# Designing a nanobody against a Terrabacteria group acetyltransferase

Target acetyltransferase: MLYLKELNIEDSLKEYEFLTTIKTENGFYNAYESINYNHFIHTVIPERMDASKGIVKESTHVPDTYFFLWKDETIIGLFKVRHHLNDILRIGAGHIGYAILKTHRSKGYAKEGLRLAIEKLKNIPSFEGDEIYLSCLKSNIPSFKTMLANGGYIHHEDTETYYVRIPVKK

Starting nanobody, numbered sequentially along the chain: QVQLVESGGGLVQAEGSLRLSCLVSGDISSTSALGWYRQAPGKQREFVARIAYTGGTKYADSVRGRFTISKDNSKKTLYLQMGSLQPEDTAVYYCRLESDYGYWGQGTQVTVSS

The predicted pose of the binder on its target:
Amino acid sequence: MLYLKELNIEDSLKEYEFLTTIKTENGFYNAYESINYNHFIHTVIPERMDASKGIVKESTHVPDTYFFLWKDETIIGLFKVRHHLNDILRIGAGHIGYAILKTHRSKGYAKEGLRLAIEKLKNIPSFEGDEIYLSCLKSNIPSFKTMLANGGYIHHEDTETYYVRIPVKK
Amino acid sequence: QVQLVESGGGLVQAEGSLRLSCLVSGDISSTSALGWYRQAPGKQREFVARIAYTGGTKYADSVRGRFTISKDNSKKTLYLQMGSLQPEDTAVYYCRLESDYGYWGQGTQVTVSS
Repeated sequence: MLYLKELNIEDSLKEYEFLTTIKTENGFYNAYESINYNHFIHTVIPERMDASKGIVKESTHVPDTYFFLWKDETIIGLFKVRHHLNDILRIGAGHIGYAILKTHRSKGYAKEGLRLAIEKLKNIPSFEGDEIYLSCLKSNIPSFKTMLANGGYIHHEDTETYYVRIPVKK
Repeated sequence: QVQLVESGGGLVQAEGSLRLSCLVSGDISSTSALGWYRQAPGKQREFVARIAYTGGTKYADSVRGRFTISKDNSKKTLYLQMGSLQPEDTAVYYCRLESDYGYWGQGTQVTVSS
């Protein structure tokens, strides 16, 4: 059974293990890959919970929620969901960034996880507009296919990156 | 707030060398990666090199073996040592803080003459 669950203190050990396992690669940035556990539970979790509630420390950042993708009792992925865009996100990372554990890739989990993340974003009150903004490296074929399978189209591209939009229907 | 200021650009002869610097100021996460990008006239900005917080590096194929990215955390400075320069390396070079909200410097011009 696949489901999304917000970052929380009760699952901190599994969340920490995932965050220190997944690497910054394939266009996904992991801010926490080198963090120790005490800093995670005493600083990162509170800051992430605040960010999900709209309390962000950096004035150029937006509220965002870390949703872990769970398969039964195991975390297999992470979906970072920004509640709305600012100018930097509009031309860059967009609304949703995600990664799946290497051992769980190519099994349709990213496709279903992205579908679930889109539903979460649509229900966030501050979300505006009629399209979800995404980007992926051109070399990251699985991610690109995942976006297309969720109704995405190439809006534009640069040398390394596709900038994808997913139309949002009522 | 984060600021990135590049320096060290200029005019250099083909096969020459140049070292770019990027002074990073402001409050940044120790887990951030830093990178260099470049944009030639009439072209899209392209990736040149990246150095992860842990020290791991990645290079574009066009510069591998000729350019070296490094950093000095005590001076909050990112470097790009460029060797065996060719006219096609002519571009504005940008420093970037790699994050979901990536920050860019103003750029520094590198011109390689034949």

The structures and binding changes described here are computational predictions, not experimental observations.

## Step 1: Tyrosine 101 to serine

Changing tyrosine 101 to serine in the binder's CDR3 reduces predicted binding. Tyr101 rests against target His61, Ile88 and Leu89 and hydrogen-bonds to the backbone of Val62. The serine variant cannot be placed reliably, suggesting that the starting design leans on those contacts. That design remains the reference, the best so far.

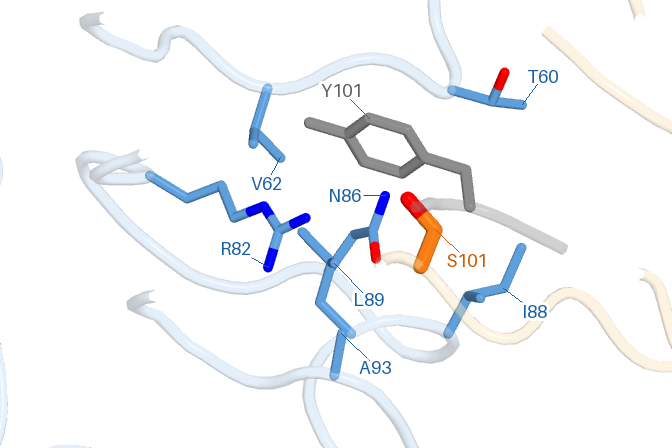
Binder tyrosine 101 (gray) to serine (orange), with target residues including Val62, Ile88 and Leu89 in blue. Only one of the repeated predictions is pictured each time, with dashes for its possible hydrogen bonds; the text follows the consensus of the predictions, so the two can differ.

## Step 2: Tyrosine 101 to asparagine

With tyrosine 101 to asparagine, the modelled interface deteriorates. No dependable binding mode emerges. An amide can form hydrogen bonds, but probably cannot replace the ring against target Ile88 and Leu89. Tyr101 stays.

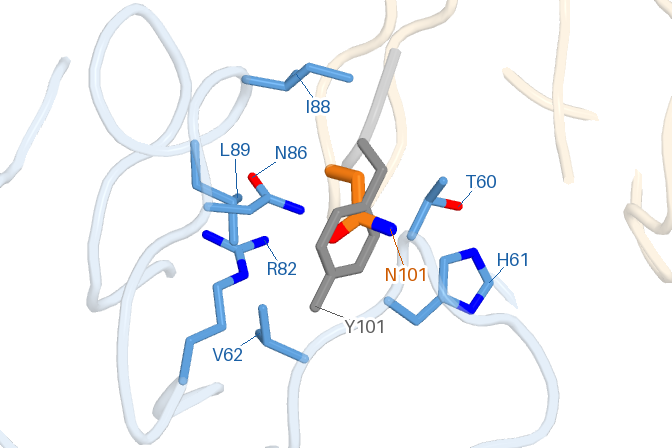
Tyrosine 101 to asparagine, near target His61, Val62, Ile88 and Leu89.

## Step 3: Threonine 31 to serine

Threonine 31 to serine, in CDR1, leaves predicted binding essentially unchanged. Thr31 makes a backbone hydrogen bond to target Tyr29, whereas Ser31 has no persistent partner. Neither that bond nor the methyl group seems decisive here, and the reference keeps threonine.

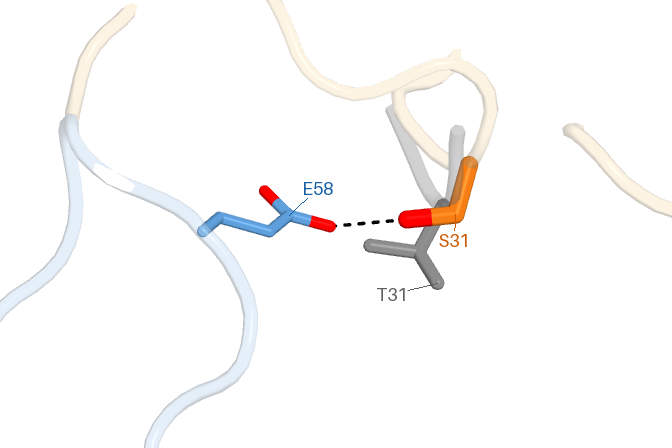
Threonine 31 to serine beside target Glu58, with the old binder overlaid on the new pose.

## Step 4: Serine 29 to aspartate and glycine 56 to serine

This step pairs serine 29 to aspartate in CDR1 with glycine 56 to serine in CDR2, and the modelled interface improves. Neither original residue engages the target consistently. Now Asp29 lies against target His61, Ser56 grazes target Ser34, and binder Ala33 gains contact with target Tyr29.

Asp29 also sits near the like charge of target Glu58, apparently a tolerable cost. The gain cannot be assigned to either substitution alone, and both enter the reference.

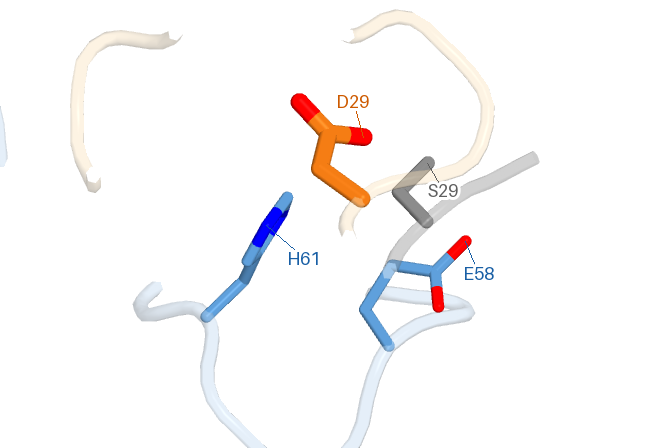
Serine 29 to aspartate near target Glu58 and His61, with the old binder overlaid on the new pose.

## Step 5: Isoleucine 28 to tyrosine and aspartate 100 to leucine

Combining isoleucine 28 to tyrosine in CDR1 with aspartate 100 to leucine in CDR3 sharply reduces predicted binding. In the reference, Ile28 only brushes target Glu58, while Asp100 forms salt bridges with target Lys80 and Arg82, despite target Asp64 nearby. The variant has no reliable placement and is dropped. Losing the salt bridges is a plausible cause, though this step does not separate the substitutions.

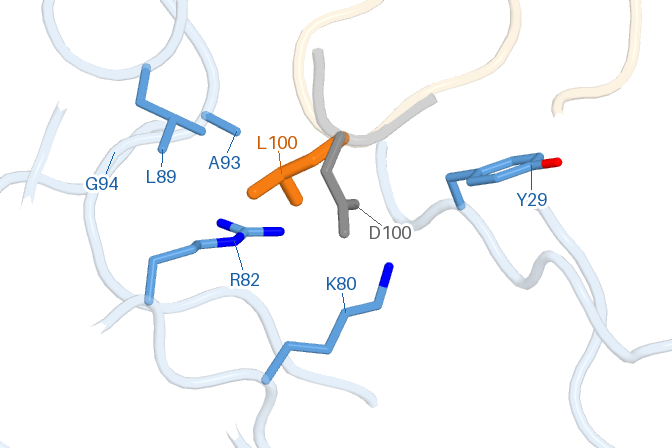
Aspartate 100 to leucine, overlaid on the earlier pose near target Tyr29, Lys80 and Arg82.

## Step 6: Tyrosine 101 to serine

Tyrosine 101 to serine, now alongside Asp29 and Ser56, improves predicted binding. Ser101 gives up the tyrosine's contacts with target His61, Val62, Ile88 and Leu89 and hydrogen-bonds to the backbone of target Ala93. In CDR2, Arg50 gains a salt bridge to target Glu33, and Tyr53 settles against target Tyr32. Binder Asp100 loses some packing with target Lys80 but retains its salt bridges.

The same substitution was unfavorable in step 1, so background matters. Perhaps the step 4 substitutions let the binder settle differently once the ring is gone. Ser101 joins the reference.

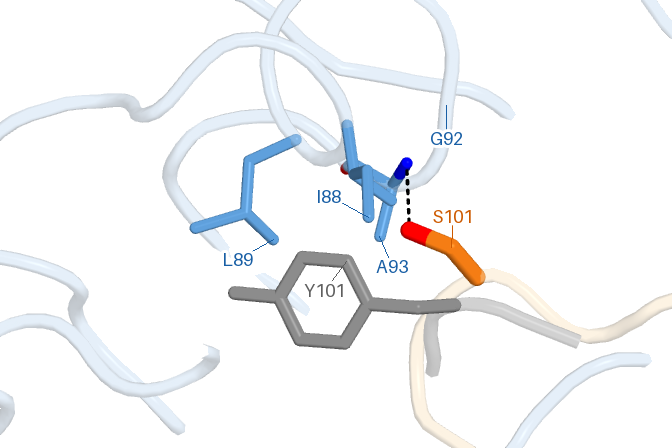
Tyrosine 101 to serine near target Ile88, Leu89, Gly92 and Ala93, with the old binder overlaid on the new pose.

## Step 7: Aspartate 100 to leucine

With aspartate 100 to leucine alone, the modelled interface deteriorates severely. Leucine is similar in shape but cannot pair with the positive charges of target Lys80 and Arg82, and the binder's position becomes uncertain. The carboxylate appears to be an anchor, and its loss could also account for step 5. Asp100 is retained.

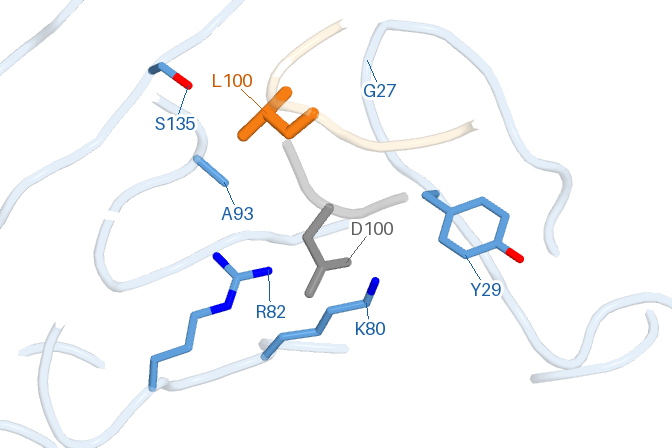
Aspartate 100 to leucine, overlaid on the earlier pose among target Tyr29, Lys80, Arg82 and Ala93.

## Step 8: Glutamate 98 to leucine and aspartate 100 to leucine

When glutamate 98 to leucine accompanies aspartate 100 to leucine, predicted binding is greatly reduced. CDR3 loses both the glutamate lying against target Tyr29 and the aspartate bridging target Lys80 and Arg82, and no convincing complex results. Since Leu100 is damaging by itself, we learn only that Leu98 does not rescue it. Neither is kept.

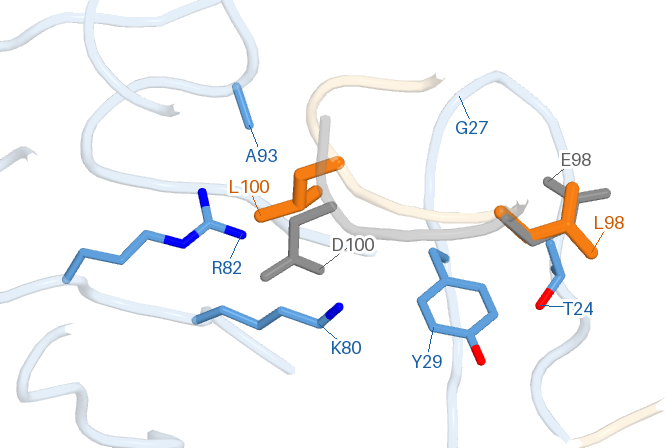
Glutamate 98 to leucine and aspartate 100 to leucine, overlaid on the earlier pose near target Tyr29, Lys80 and Arg82.

## Step 9: Serine 99 to aspartate

Serine 99 to aspartate makes the modelled interface deteriorate markedly. Ser99 only skims target Tyr29 and the variant cannot be positioned with confidence, so the contacts explain little. A third consecutive acid, between binder Glu98 and Asp100, may distort CDR3 or be costly to strip of water. The reference stands.

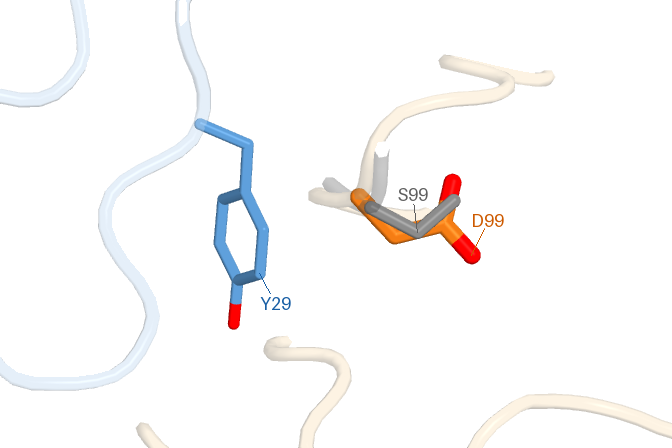
Serine 99 to aspartate beside target Tyr29.

## Step 10: Glutamate 98 to arginine

Changing glutamate 98 to arginine strongly reduces predicted binding. Glu98 contacts target Tyr29 but has no salt bridge across the interface, and the variant's binding mode is unresolved. The longer, oppositely charged side chain may fit poorly beside that ring or unsettle the loop. Glu98 remains.

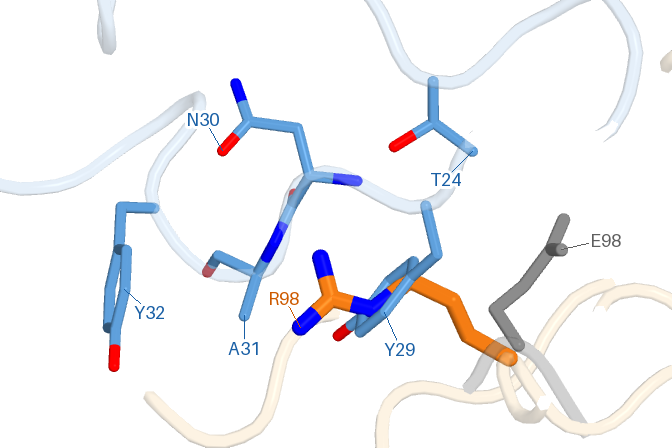
Glutamate 98 to arginine, overlaid on the earlier pose near target Thr24, Tyr29 and Tyr32.

## Step 11: Tyrosine 53 to phenylalanine and serine 101 to asparagine

Tyrosine 53 to phenylalanine comes with serine 101 to asparagine, and the modelled interface deteriorates sharply. Tyr53 lies against target Tyr32 and hydrogen-bonds to target His39, whereas Phe53 makes only glancing contact with target Ala31. Asn101 preserves the bond to the backbone of target Ala93 and adds contact with Ile88.

This points toward the missing tyrosine hydroxyl, although neither substitution is tested alone in this background. Both are discarded.

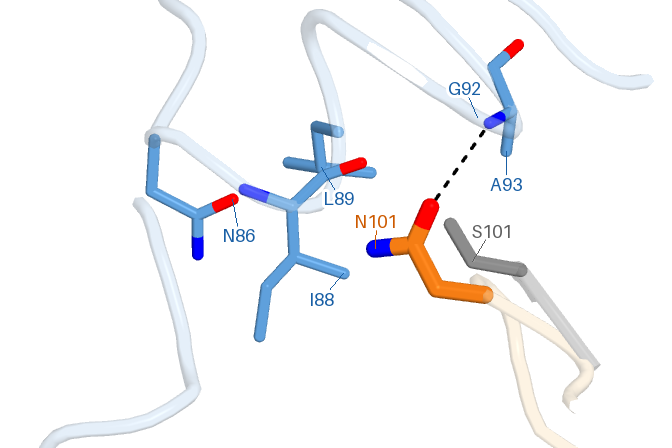
Serine 101 to asparagine, near target Ile88, Gly92 and Ala93.

## Step 12: Lysine 58 to histidine

After lysine 58 to histidine in CDR2, predicted binding is much reduced. Lys58 lies alongside target Glu33, and the variant finds no well-defined placement. Histidine, shorter and mostly neutral, is probably a poorer partner for that acid. The reference keeps lysine.

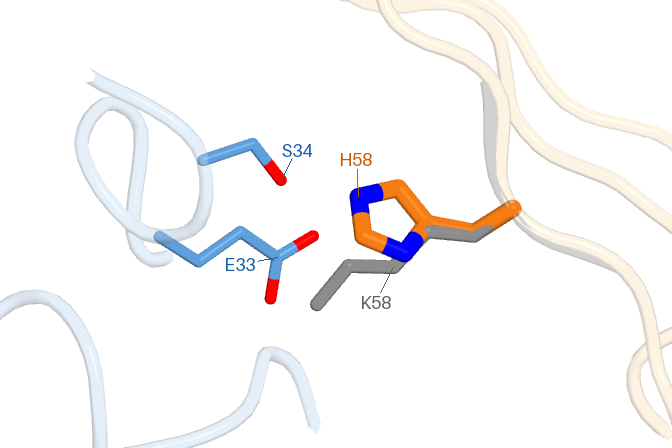
Lysine 58 to histidine, overlaid on the earlier pose beside target Glu33 and Ser34.

## Step 13: Aspartate 29 to phenylalanine and serine 99 to aspartate

Together, aspartate 29 to phenylalanine and serine 99 to aspartate greatly reduce predicted binding. In the reference, Asp29 touches and hydrogen-bonds to target His61, while Ser99 lightly meets target Tyr29. The variant's geometry is too uncertain to read. Asp99 alone causes a large loss in step 9, so the effect of Phe29 is unknown. Neither carries forward.

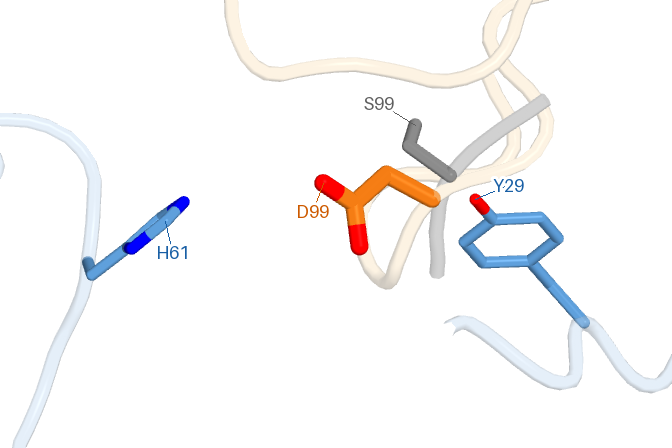
Serine 99 to aspartate, with target Tyr29 and His61.

## Step 14: Serine 30 to arginine

With serine 30 to arginine in CDR1, the modelled interface deteriorates badly. Ser30 hydrogen-bonds to target Glu58 through both backbone and side chain. Arginine might seem a natural partner for glutamate, yet no reliable complex emerges, possibly because its bulk prevents such a close approach. Ser30 stays.

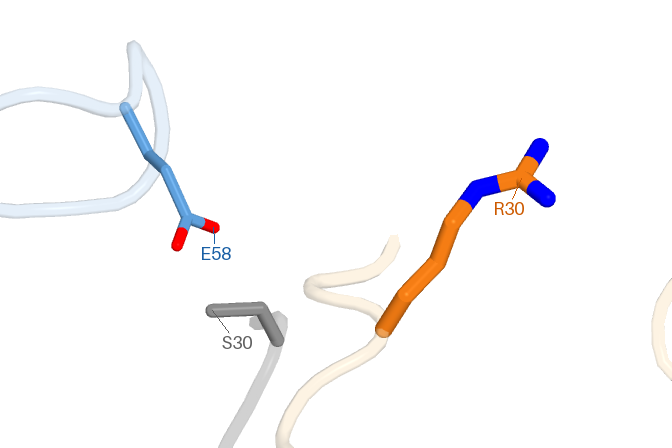
Serine 30 to arginine, overlaid on the earlier pose beside target Glu58.

## Step 15: Alanine 33 to glycine

Alanine 33 to glycine in CDR1 greatly improves predicted binding. Ala33 sits against target Tyr29 and makes a backbone hydrogen bond to it, whereas Gly33 hardly reaches it.

The new contacts appear further along the loop. Binder Ile28 gains a backbone hydrogen bond to target Thr60, while binder Ser30 and Thr31 settle against target Glu58 and His61, respectively. Binder Asp29 escapes the repulsion of target Glu58 but loses its hydrogen bond to His61, and Ser30 loses its backbone bond to Glu58. Glycine's small size and flexibility probably let CDR1 reseat. This variant becomes the reference.

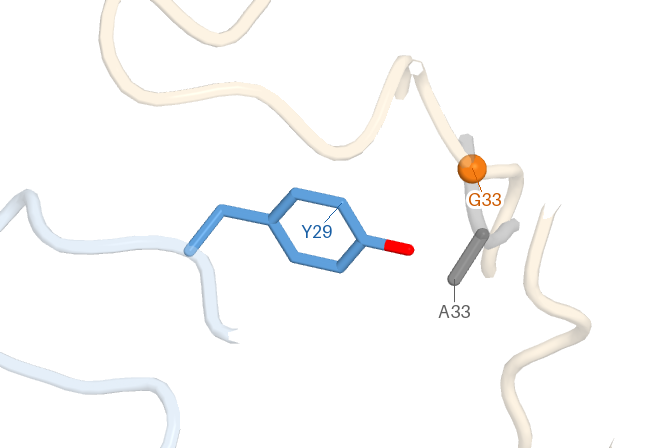
Alanine 33 to glycine beside target Tyr29.

## Step 16: Isoleucine 28 to leucine

For isoleucine 28 to leucine, predicted binding is about the same. Both residues hydrogen-bond to target Thr60 through the backbone, which plausibly makes side-chain branching unimportant. Ile28 is kept.

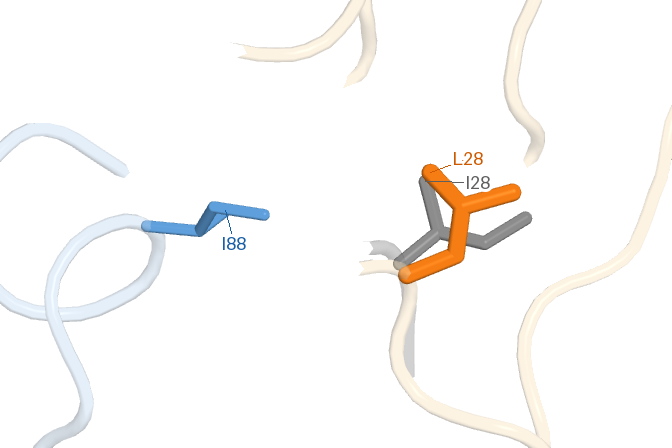
Isoleucine 28 to leucine, with target Ile88.

## The final design

The best design is the one from step 15: QVQLVESGGGLVQAEGSLRLSCLVSGDIDSTSGLGWYRQAPGKQREFVARIAYTGSTKYADSVRGRFTISKDNSKKTLYLQMGSLQPEDTAVYYCRLESDSGYWGQGTQVTVSS

It carries serine 29 to aspartate, alanine 33 to glycine, glycine 56 to serine and tyrosine 101 to serine. Predicted binding is greatly improved over the start, and the interface is modelled with confidence.

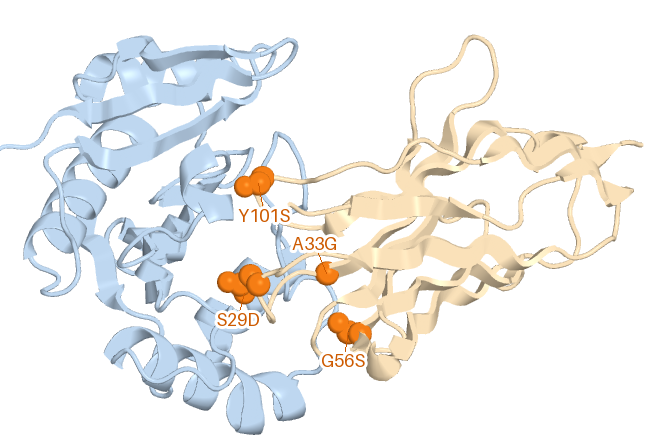
The final complex, with the target pale blue, the binder pale orange and side chains that differ from the start as orange spheres.

## What this target wants from a binder

In CDR3, the predictions favor aspartate at 100, paired with target Lys80 and Arg82 and hydrogen-bonded to the backbone of target Tyr29. They also favor keeping binder Glu98 against that tyrosine, with a small, neutral serine at 99. At 101, serine reaching the backbone of target Ala93 is preferred with binder Asp29 and Ser56 present, while tyrosine does better without them. Binder Val2 and Tyr103 cover the hydrophobic target Ile88, though neither is varied here.

In CDR2, the predictions favor long, positive side chains, Arg50 and Lys58, around target Glu33. Position 53 appears to need a hydroxyl-bearing ring, which in the final model hydrogen-bonds to target Tyr32 and Glu47. In CDR1, they favor a small polar residue at 30 and glycine at 33, with the loop lying along target Glu58, Thr60 and His61.

The binder substitutions to avoid, each predicted to be very costly alone, are leucine at 100, aspartate at 99, arginine at 30 or 98, and histidine at 58.